How can a small protein grip a surface that mixes exposed strand edges, greasy side chains and many positive charges? That is the problem posed by this site on the protein component of ribonuclease P from the Bacteroidota/Chlorobiota group. Every structure and outcome here is computed, so binding is predicted, never measured.

Target: MKQYGLSAAERIKRKKDFELVYNKGYVLISPSKKLKAIYYAESQAEDPGVKTAYAVARKSGKAVWRNRIKRLMRESYRLNKSILTEPCNENKIKLLLVFASHTMNQTRNKKVKLNEVMPEVVELMKKVKDRLELK

Starting binder: EEEIFKLKDLPPKEKKILFLALAFLLYAAASGSSISVSFGDYDFEFDGNGSEPPEGSSISEEEAEEIMAELEDYFDELNQ

Predicted complex (target, then binder):
């Protein structure tokens, strides 16, 4: 049986990385409270750039609605990713960034469109950029 | 106005879920994989290589459980 876990060397390196994530991770909630961003940034990174994830609470709606919200957040980021990818690459920053639903749910937001989600995502991205103090 | 919180200052349940999301993203970034997984009360879509995720592409449920179990062990060590 093949072992799927991490090697001993990878576990040692990862333990230090996970300690940093635990101690230096942050959560930002958008002004409308609809979405939030969870992030961690590493300076002087060997592999600068932005890696993203998208999360939706299962209780927020049915599966089709939840998948649509994840897709809309992903598209909102992809269409605007240069806001973060360019300064992160230029400043040697590795950014881990999760966009998540906060108060947004199917009952309050039955028909969600990109023009409703994108401003929330972009605002979170700009706030993350400001917190990174990139010049 | 602005609401910003340190991850580790969150209530225990939220802290664990969001830590695991960031830690799993770190793993996905290292492997270059795009992965969909359900954990706790959330559905996640991880974009480890910056490309659009393939439809239906995901790590197996067994593999995701093994990775999450290792990440939970790290969380327990850190949260002591």

The starting binder is the first working design. Each mutant is built from the working design and compared with it, and its edits carry forward only if predicted binding improves.

## Mutant 1: position 73

Were the binder to carry D73E, how would it fare?

Result: Likely on par with the working design. Neither Asp73 nor the longer Glu73, in the binder's second helix, keeps in contact with the target, which probably explains the indifference.

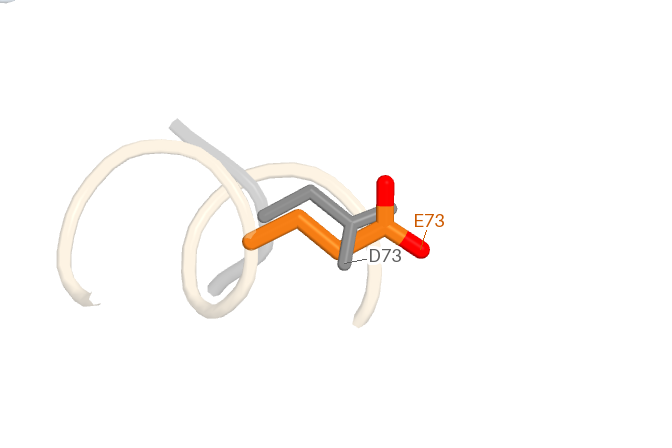
D73E, with no target residue near enough to draw; close-ups show old side chains gray, new ones orange and target residues blue. In every panel, a dashed line is a polar contact in that particular model; some don't hold up in repeat predictions, and the text doesn't count them.

## Mutant 2: position 22

What is the binding verdict on L22F?

Result: Unfavorable, with much weaker predicted binding. Leu22, in the binder's first helix, nestles against target Val21, Ile38, Tyr39 and Leu96. Phenylalanine also reaches target Tyr40 and Val98, but binder Phe19 loses target Val21 and binder Tyr42 loses target Ala55. The ring may wedge the surfaces apart.

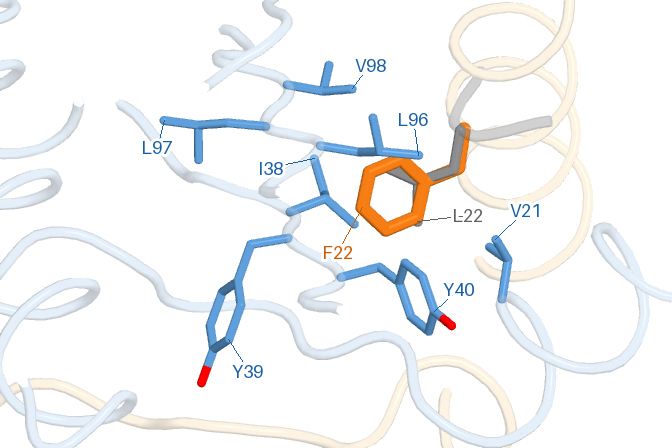
L22F beside target Val21, Ile38, Tyr40 and Leu96.

## Mutant 3: positions 42 and 74

Does binding drop with Y42W+Y74I?

Result: No, it is predicted to climb, and this mutant becomes the working design. On the binder's third strand, Trp42 keeps tyrosine's contacts with target Ala55, Val56 and Ala57 and extends to Ala100. In the second helix, binder Ile74 retains target Phe18 but gives up Lys15. The broader ring plausibly covers these small nonpolar residues better, though neither edit is tested alone.

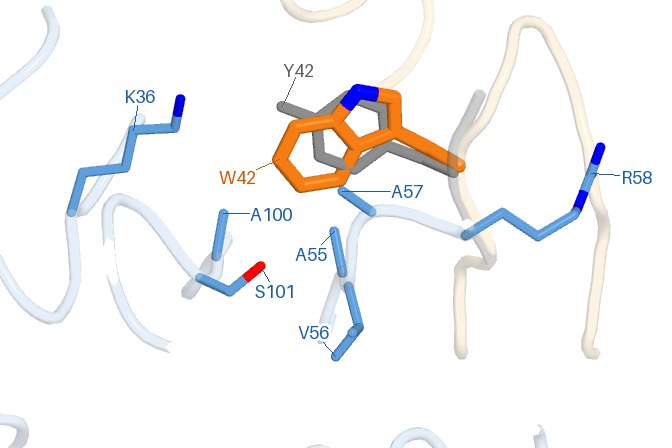
Y42W near target Ala55, Val56, Ala57 and Ala100.

## Mutant 4: position 45

How does E45A change binding?

Result: It leaves predicted binding about as is. Binder Glu45, on the third strand, forms a salt bridge with target Arg74. Alanine loses this but keeps the backbone hydrogen bond to target Tyr54, suggesting that the charge is dispensable.

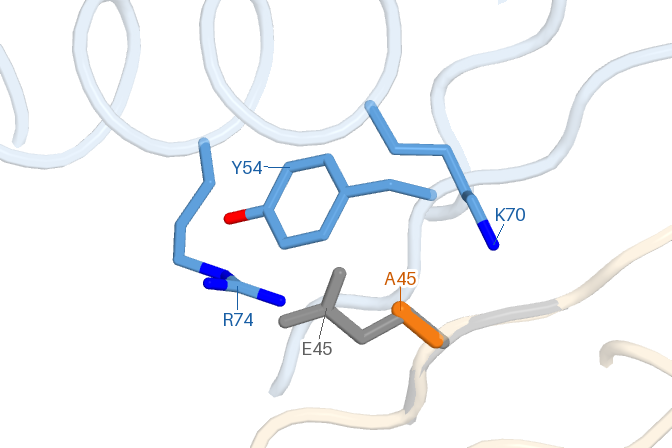
E45A near target Tyr54, Lys70 and Arg74.

## Mutant 5: position 23

Does the A23Y mutant bind less well than the working design?

Result: Yes, far less well in the prediction. Binder Ala23, in the first helix, rests against target Phe18. Tyrosine adds target Asp17, Val21 and a hydrogen bond to the Arg14 backbone. However, binder Leu26 loses target Phe18 and binder Leu78 loses target Tyr22, so the bulk probably disturbs the seating of both helices.

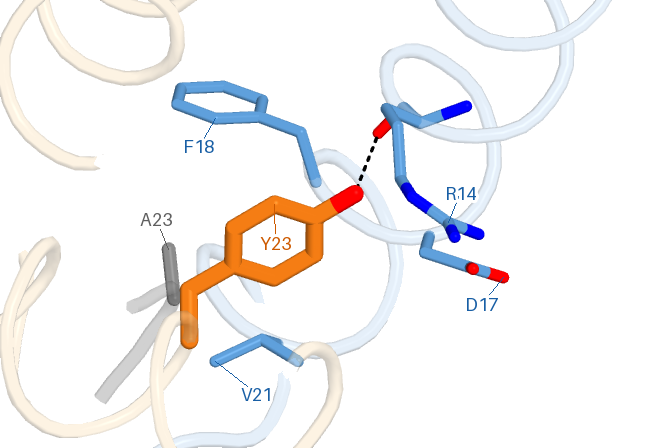
A23Y beside target Arg14, Asp17, Phe18 and Val21.

## Mutant 6: position 22

Is L22Y tolerated without loss of affinity?

Result: No, predicted affinity falls sharply. Binder Tyr22 keeps target Val21 and Leu96 but trades Ile38 and Tyr39 for Asp17 and Phe18. Farther away, binder Asp43 loses its salt bridge to target Arg58. Like phenylalanine, tyrosine seems ill shaped for leucine's space.

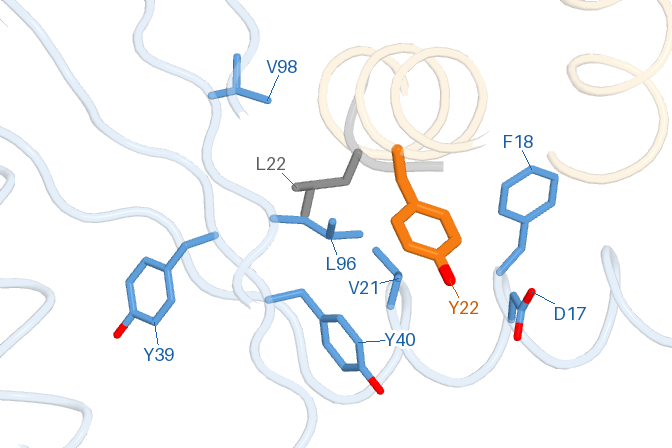
L22Y among target Asp17, Phe18, Val21 and Leu96.

## Mutant 7: positions 15 and 42

How would a binder carrying K15I+W42M fare?

Result: Likely worse than the working design. In the first helix, binder Ile15 touches target Tyr22 as lysine does. Binder Met42 keeps target Ala55 through Ala57 but falls short of Ala100, and binder Glu14 loses its salt bridge to target Lys36. This fits a preference for a broad ring at 42, although either edit could be responsible.

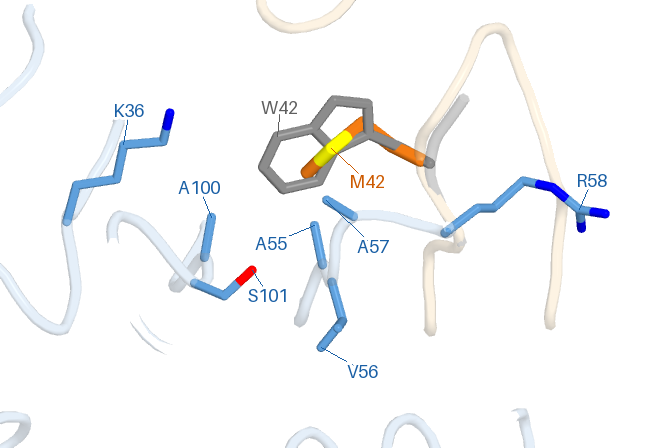
W42M near target Ala55, Val56, Ala57 and Ala100.

## Mutant 8: positions 66 and 78

What is the verdict on E66Q+L78A?

Result: Unfavorable, with weaker predicted binding. Both edits lie in the binder's second helix. Its Glu66 only grazes target Tyr4 and Gly5, whereas its Leu78 leans on target Glu19 and Tyr22. Neither replacement holds a contact. Losing leucine's nonpolar surface seems the likelier cause, but the pair leaves that unproven.

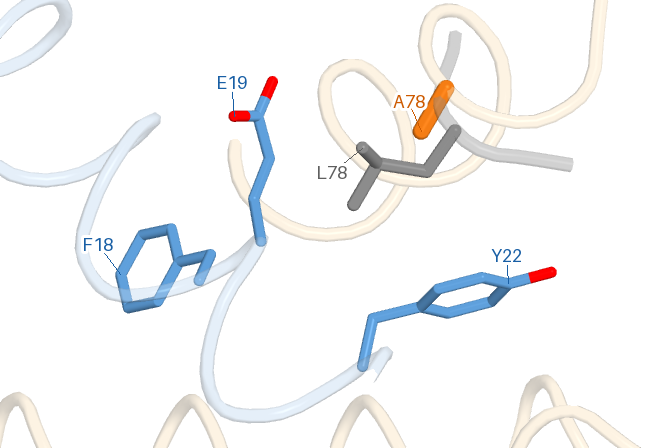
L78A near target Phe18, Glu19 and Tyr22.

## Mutant 9: positions 26 and 46

Does binding drop with L26F+F46Y?

Result: Yes, it is predicted to drop. In the first helix, binder Phe26 keeps leucine's contacts with target Asp17, Phe18 and Leu96 and adds Val21, while binder Phe19 loses target Phe18. On the third strand, binder Phe46 sits against target Ala53, which tyrosine only brushes. Crowding at 26 or a poorly accommodated hydroxyl at 46 could explain the loss.

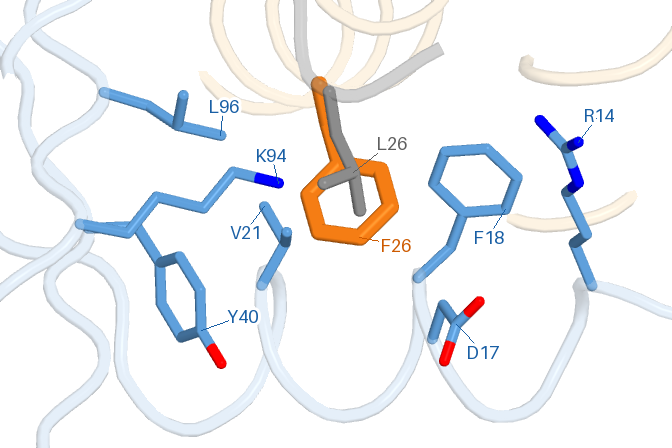
L26F beside target Asp17, Phe18, Val21 and Leu96.

## Mutant 10: positions 14 and 19

How does E14A+F19R change binding?

Result: It severely erodes predicted binding. Both edits are in the binder's first helix, where Ala14 forfeits a salt bridge to target Lys36. Binder Phe19 lies against target Phe18, Val21 and Tyr22, of which arginine keeps only Tyr22. A charge probably suits this greasy patch poorly, though the lost salt bridge may contribute.

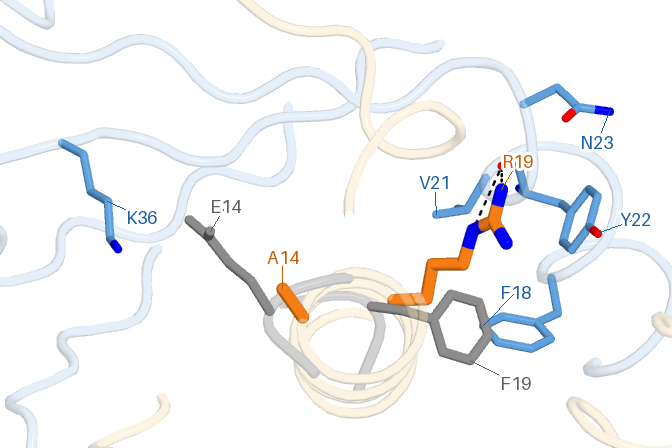
E14A+F19R near target Phe18, Val21, Tyr22 and Lys36.

## Mutant 11: position 22

With Trp42 and Ile74 now in the binder, does the L22F mutant bind less well than the working design?

Result: Yes, it is predicted to bind far less well. The ring again adds target Tyr40 and Val98, and binder Phe19 again loses target Val21. The repetition suggests a local misfit.

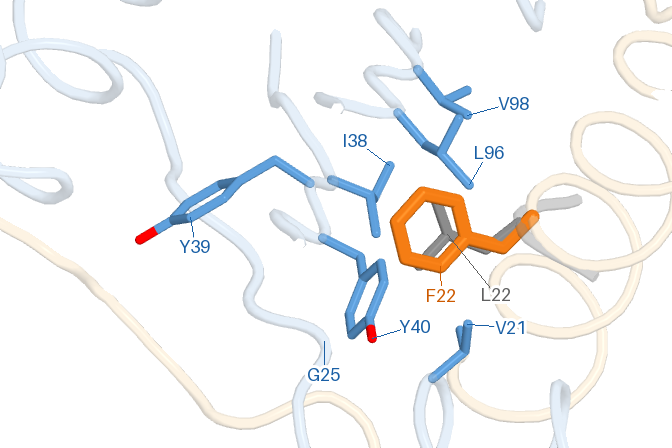
L22F among target Val21, Ile38, Tyr40 and Val98.

## Mutant 12: positions 7 and 8

Is L7F+K8D tolerated without loss of affinity?

Result: No, predicted affinity falls. In the loop after the binder's first strand, Phe7 keeps the backbone hydrogen bond to target Gly25 and spreads onto target Tyr22, Tyr26, Val27 and Ile38. Binder Asp8 largely loses lysine's contact with target Tyr22. The contacts do not settle which edit is costly.

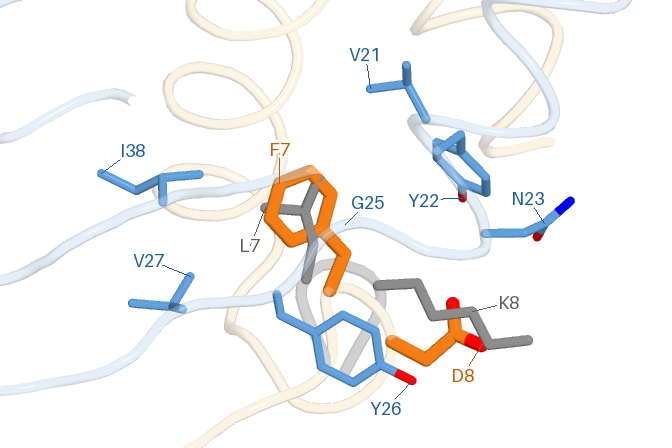
L7F+K8D near target Tyr22, Gly25, Val27 and Ile38.

## Mutant 13: position 18

Were the binder to carry L18S, how would it fare?

Result: Likely better, and this mutant becomes the working design. In the first helix, binder Ser18 still touches target Ile38 as leucine does, and binder Leu7 gains target Tyr22. A smaller side chain may let its neighbors settle closer, but the contacts offer little explanation.

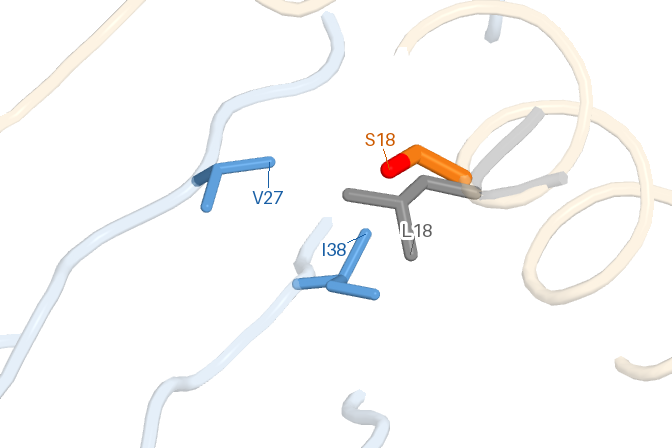
L18S beside target Val27 and Ile38.

## Mutant 14: positions 4 and 78

What is the verdict on I4E+L78F?

Result: Indifferent, with no real change in predicted binding. On the first strand, binder Glu4 keeps isoleucine's contacts with target Tyr26, Leu28 and Arg131, adding a hydrogen bond to Tyr39 and salt bridges to Arg131 and Lys135. Binder Phe78 keeps target Glu19 and Tyr22 and adds Lys15 and Phe18. The cost of stripping water from charged groups may offset the gains, or the edits may cancel.

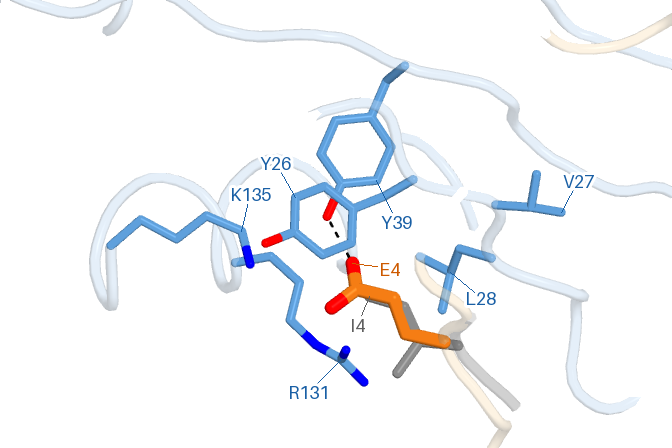
I4E near target Tyr26, Tyr39, Arg131 and Lys135.

## Mutant 15: position 70

Does binding drop with E70Q?

Result: No, it is predicted to hold steady. Binder Glu70, in the second helix, forms a salt bridge with target Arg11. Glutamine instead touches target Gly5 and Leu6 and hydrogen bonds to the Leu6 backbone. The salt bridge appears unnecessary.

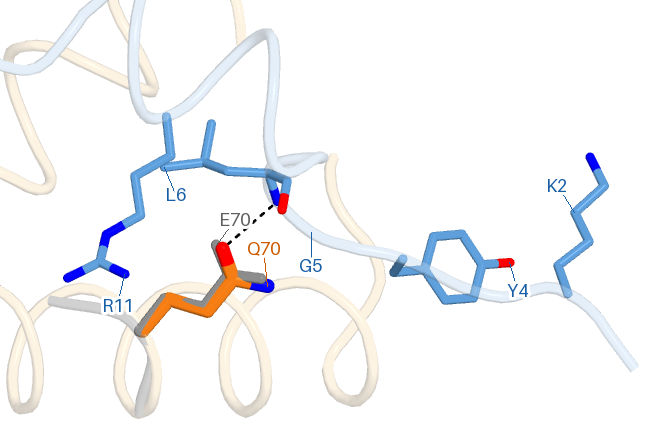
E70Q near target Gly5, Leu6 and Arg11.

## Mutant 16: positions 22 and 39

How does L22Y+F39L change binding?

Result: It greatly erodes predicted binding. Binder Tyr22 hydrogen bonds to the backbone of target Ile38, Tyr39 and Tyr40 but loses Leu96, and binder Phe19 loses target Val21. On the second strand, binder Leu39 gives up only a glancing contact with target Arg58. Since L22Y alone is also costly in mutant 6, it is the likely cause.

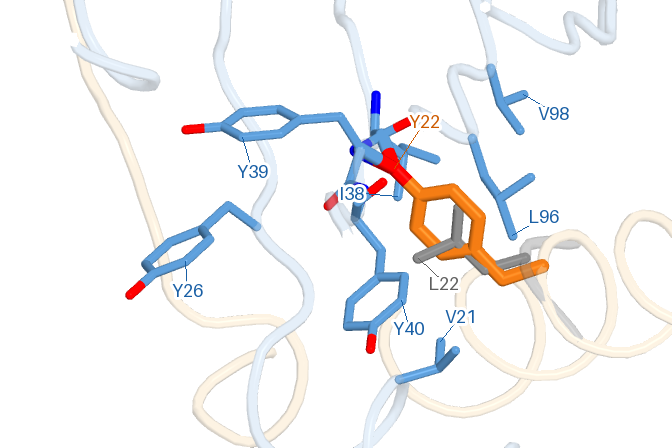
L22Y beside target Ile38, Tyr39, Tyr40 and Leu96.

## Mutant 17: position 70

Does the E70R mutant bind less well than the working design?

Result: No, about as well in the prediction. Binder Arg70 gives up the salt bridge to target Arg11 and lies against target Tyr4. With negative, neutral and positive side chains faring alike, charge seems to matter little here.

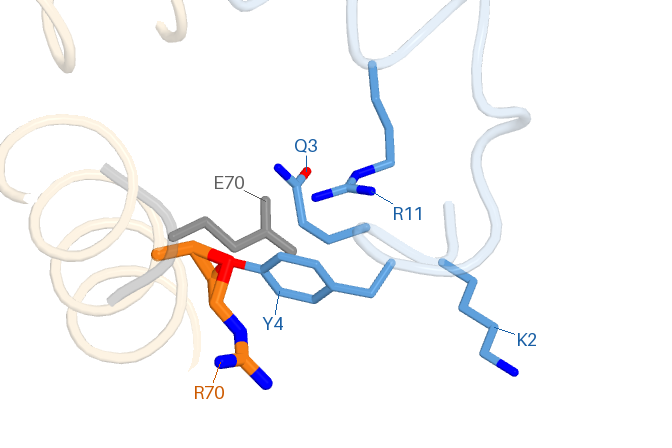
E70R near target Tyr4 and Arg11.

## Mutant 18: position 74

Is I74V tolerated without loss of affinity?

Result: Yes, predicted affinity is essentially unchanged. Binder Val74 still touches target Phe18, so isoleucine's extra carbon seems unneeded.

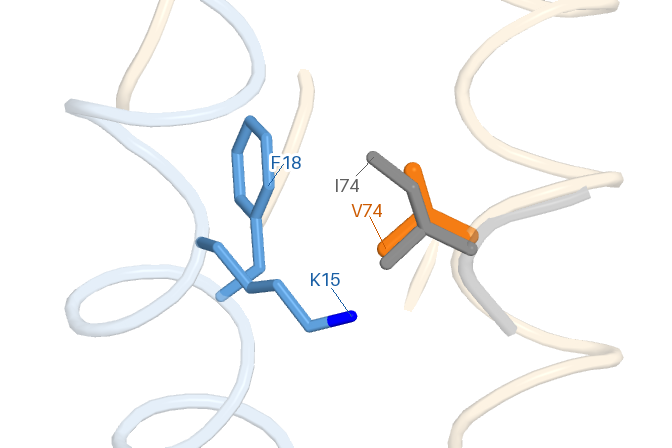
I74V near target Lys15 and Phe18.

## What this target wants

The best design is mutant 13, which carries L18S+Y42W+Y74I and is predicted to bind far better than the starting binder.

Final binder: EEEIFKLKDLPPKEKKISFLALAFLLYAAASGSSISVSFGDWDFEFDGNGSEPPEGSSISEEEAEEIMAELEDIFDELNQ

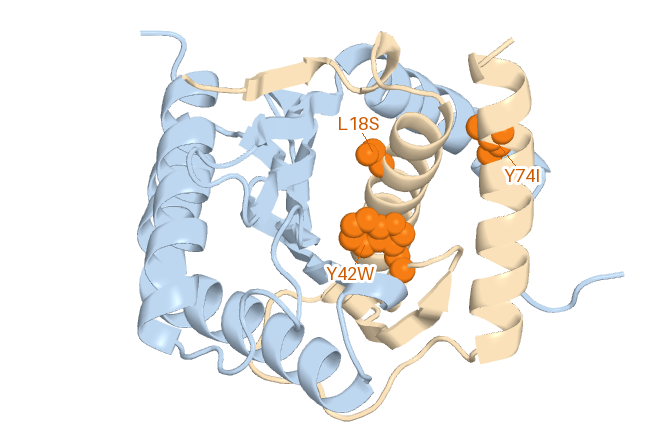
The final complex, with the target pale blue, the binder pale orange and side chains that differ from the start as orange spheres.

The modelled interface rests on paired strands and a nonpolar core. Binder residues 3, 5 and 7 make backbone hydrogen bonds with target Ile29, Val27 and Gly25, while binder residues 41, 43, 45 and 47 pair with the target stretch from Thr52 to Arg58. The binder's helices cover target Phe18, Val21, Tyr22 and Leu96.

In the binder, the predictions most clearly favor leucine at 22, a small alanine at 23 and serine over leucine at 18. Paired edits also point, less certainly, to phenylalanine at 19, tryptophan at 42, a sizable nonpolar side chain at 78, and keeping Leu26 and Phe46. Isoleucine and valine serve equally at 74, and the side chains tried at 45, 70 and 73 make little difference.

Above all, the predictions favor avoiding aromatic rings at binder positions 22 and 23, and probably a charge at 19. On this surface, extra contacts do not appear to repay a disturbed fit in the core.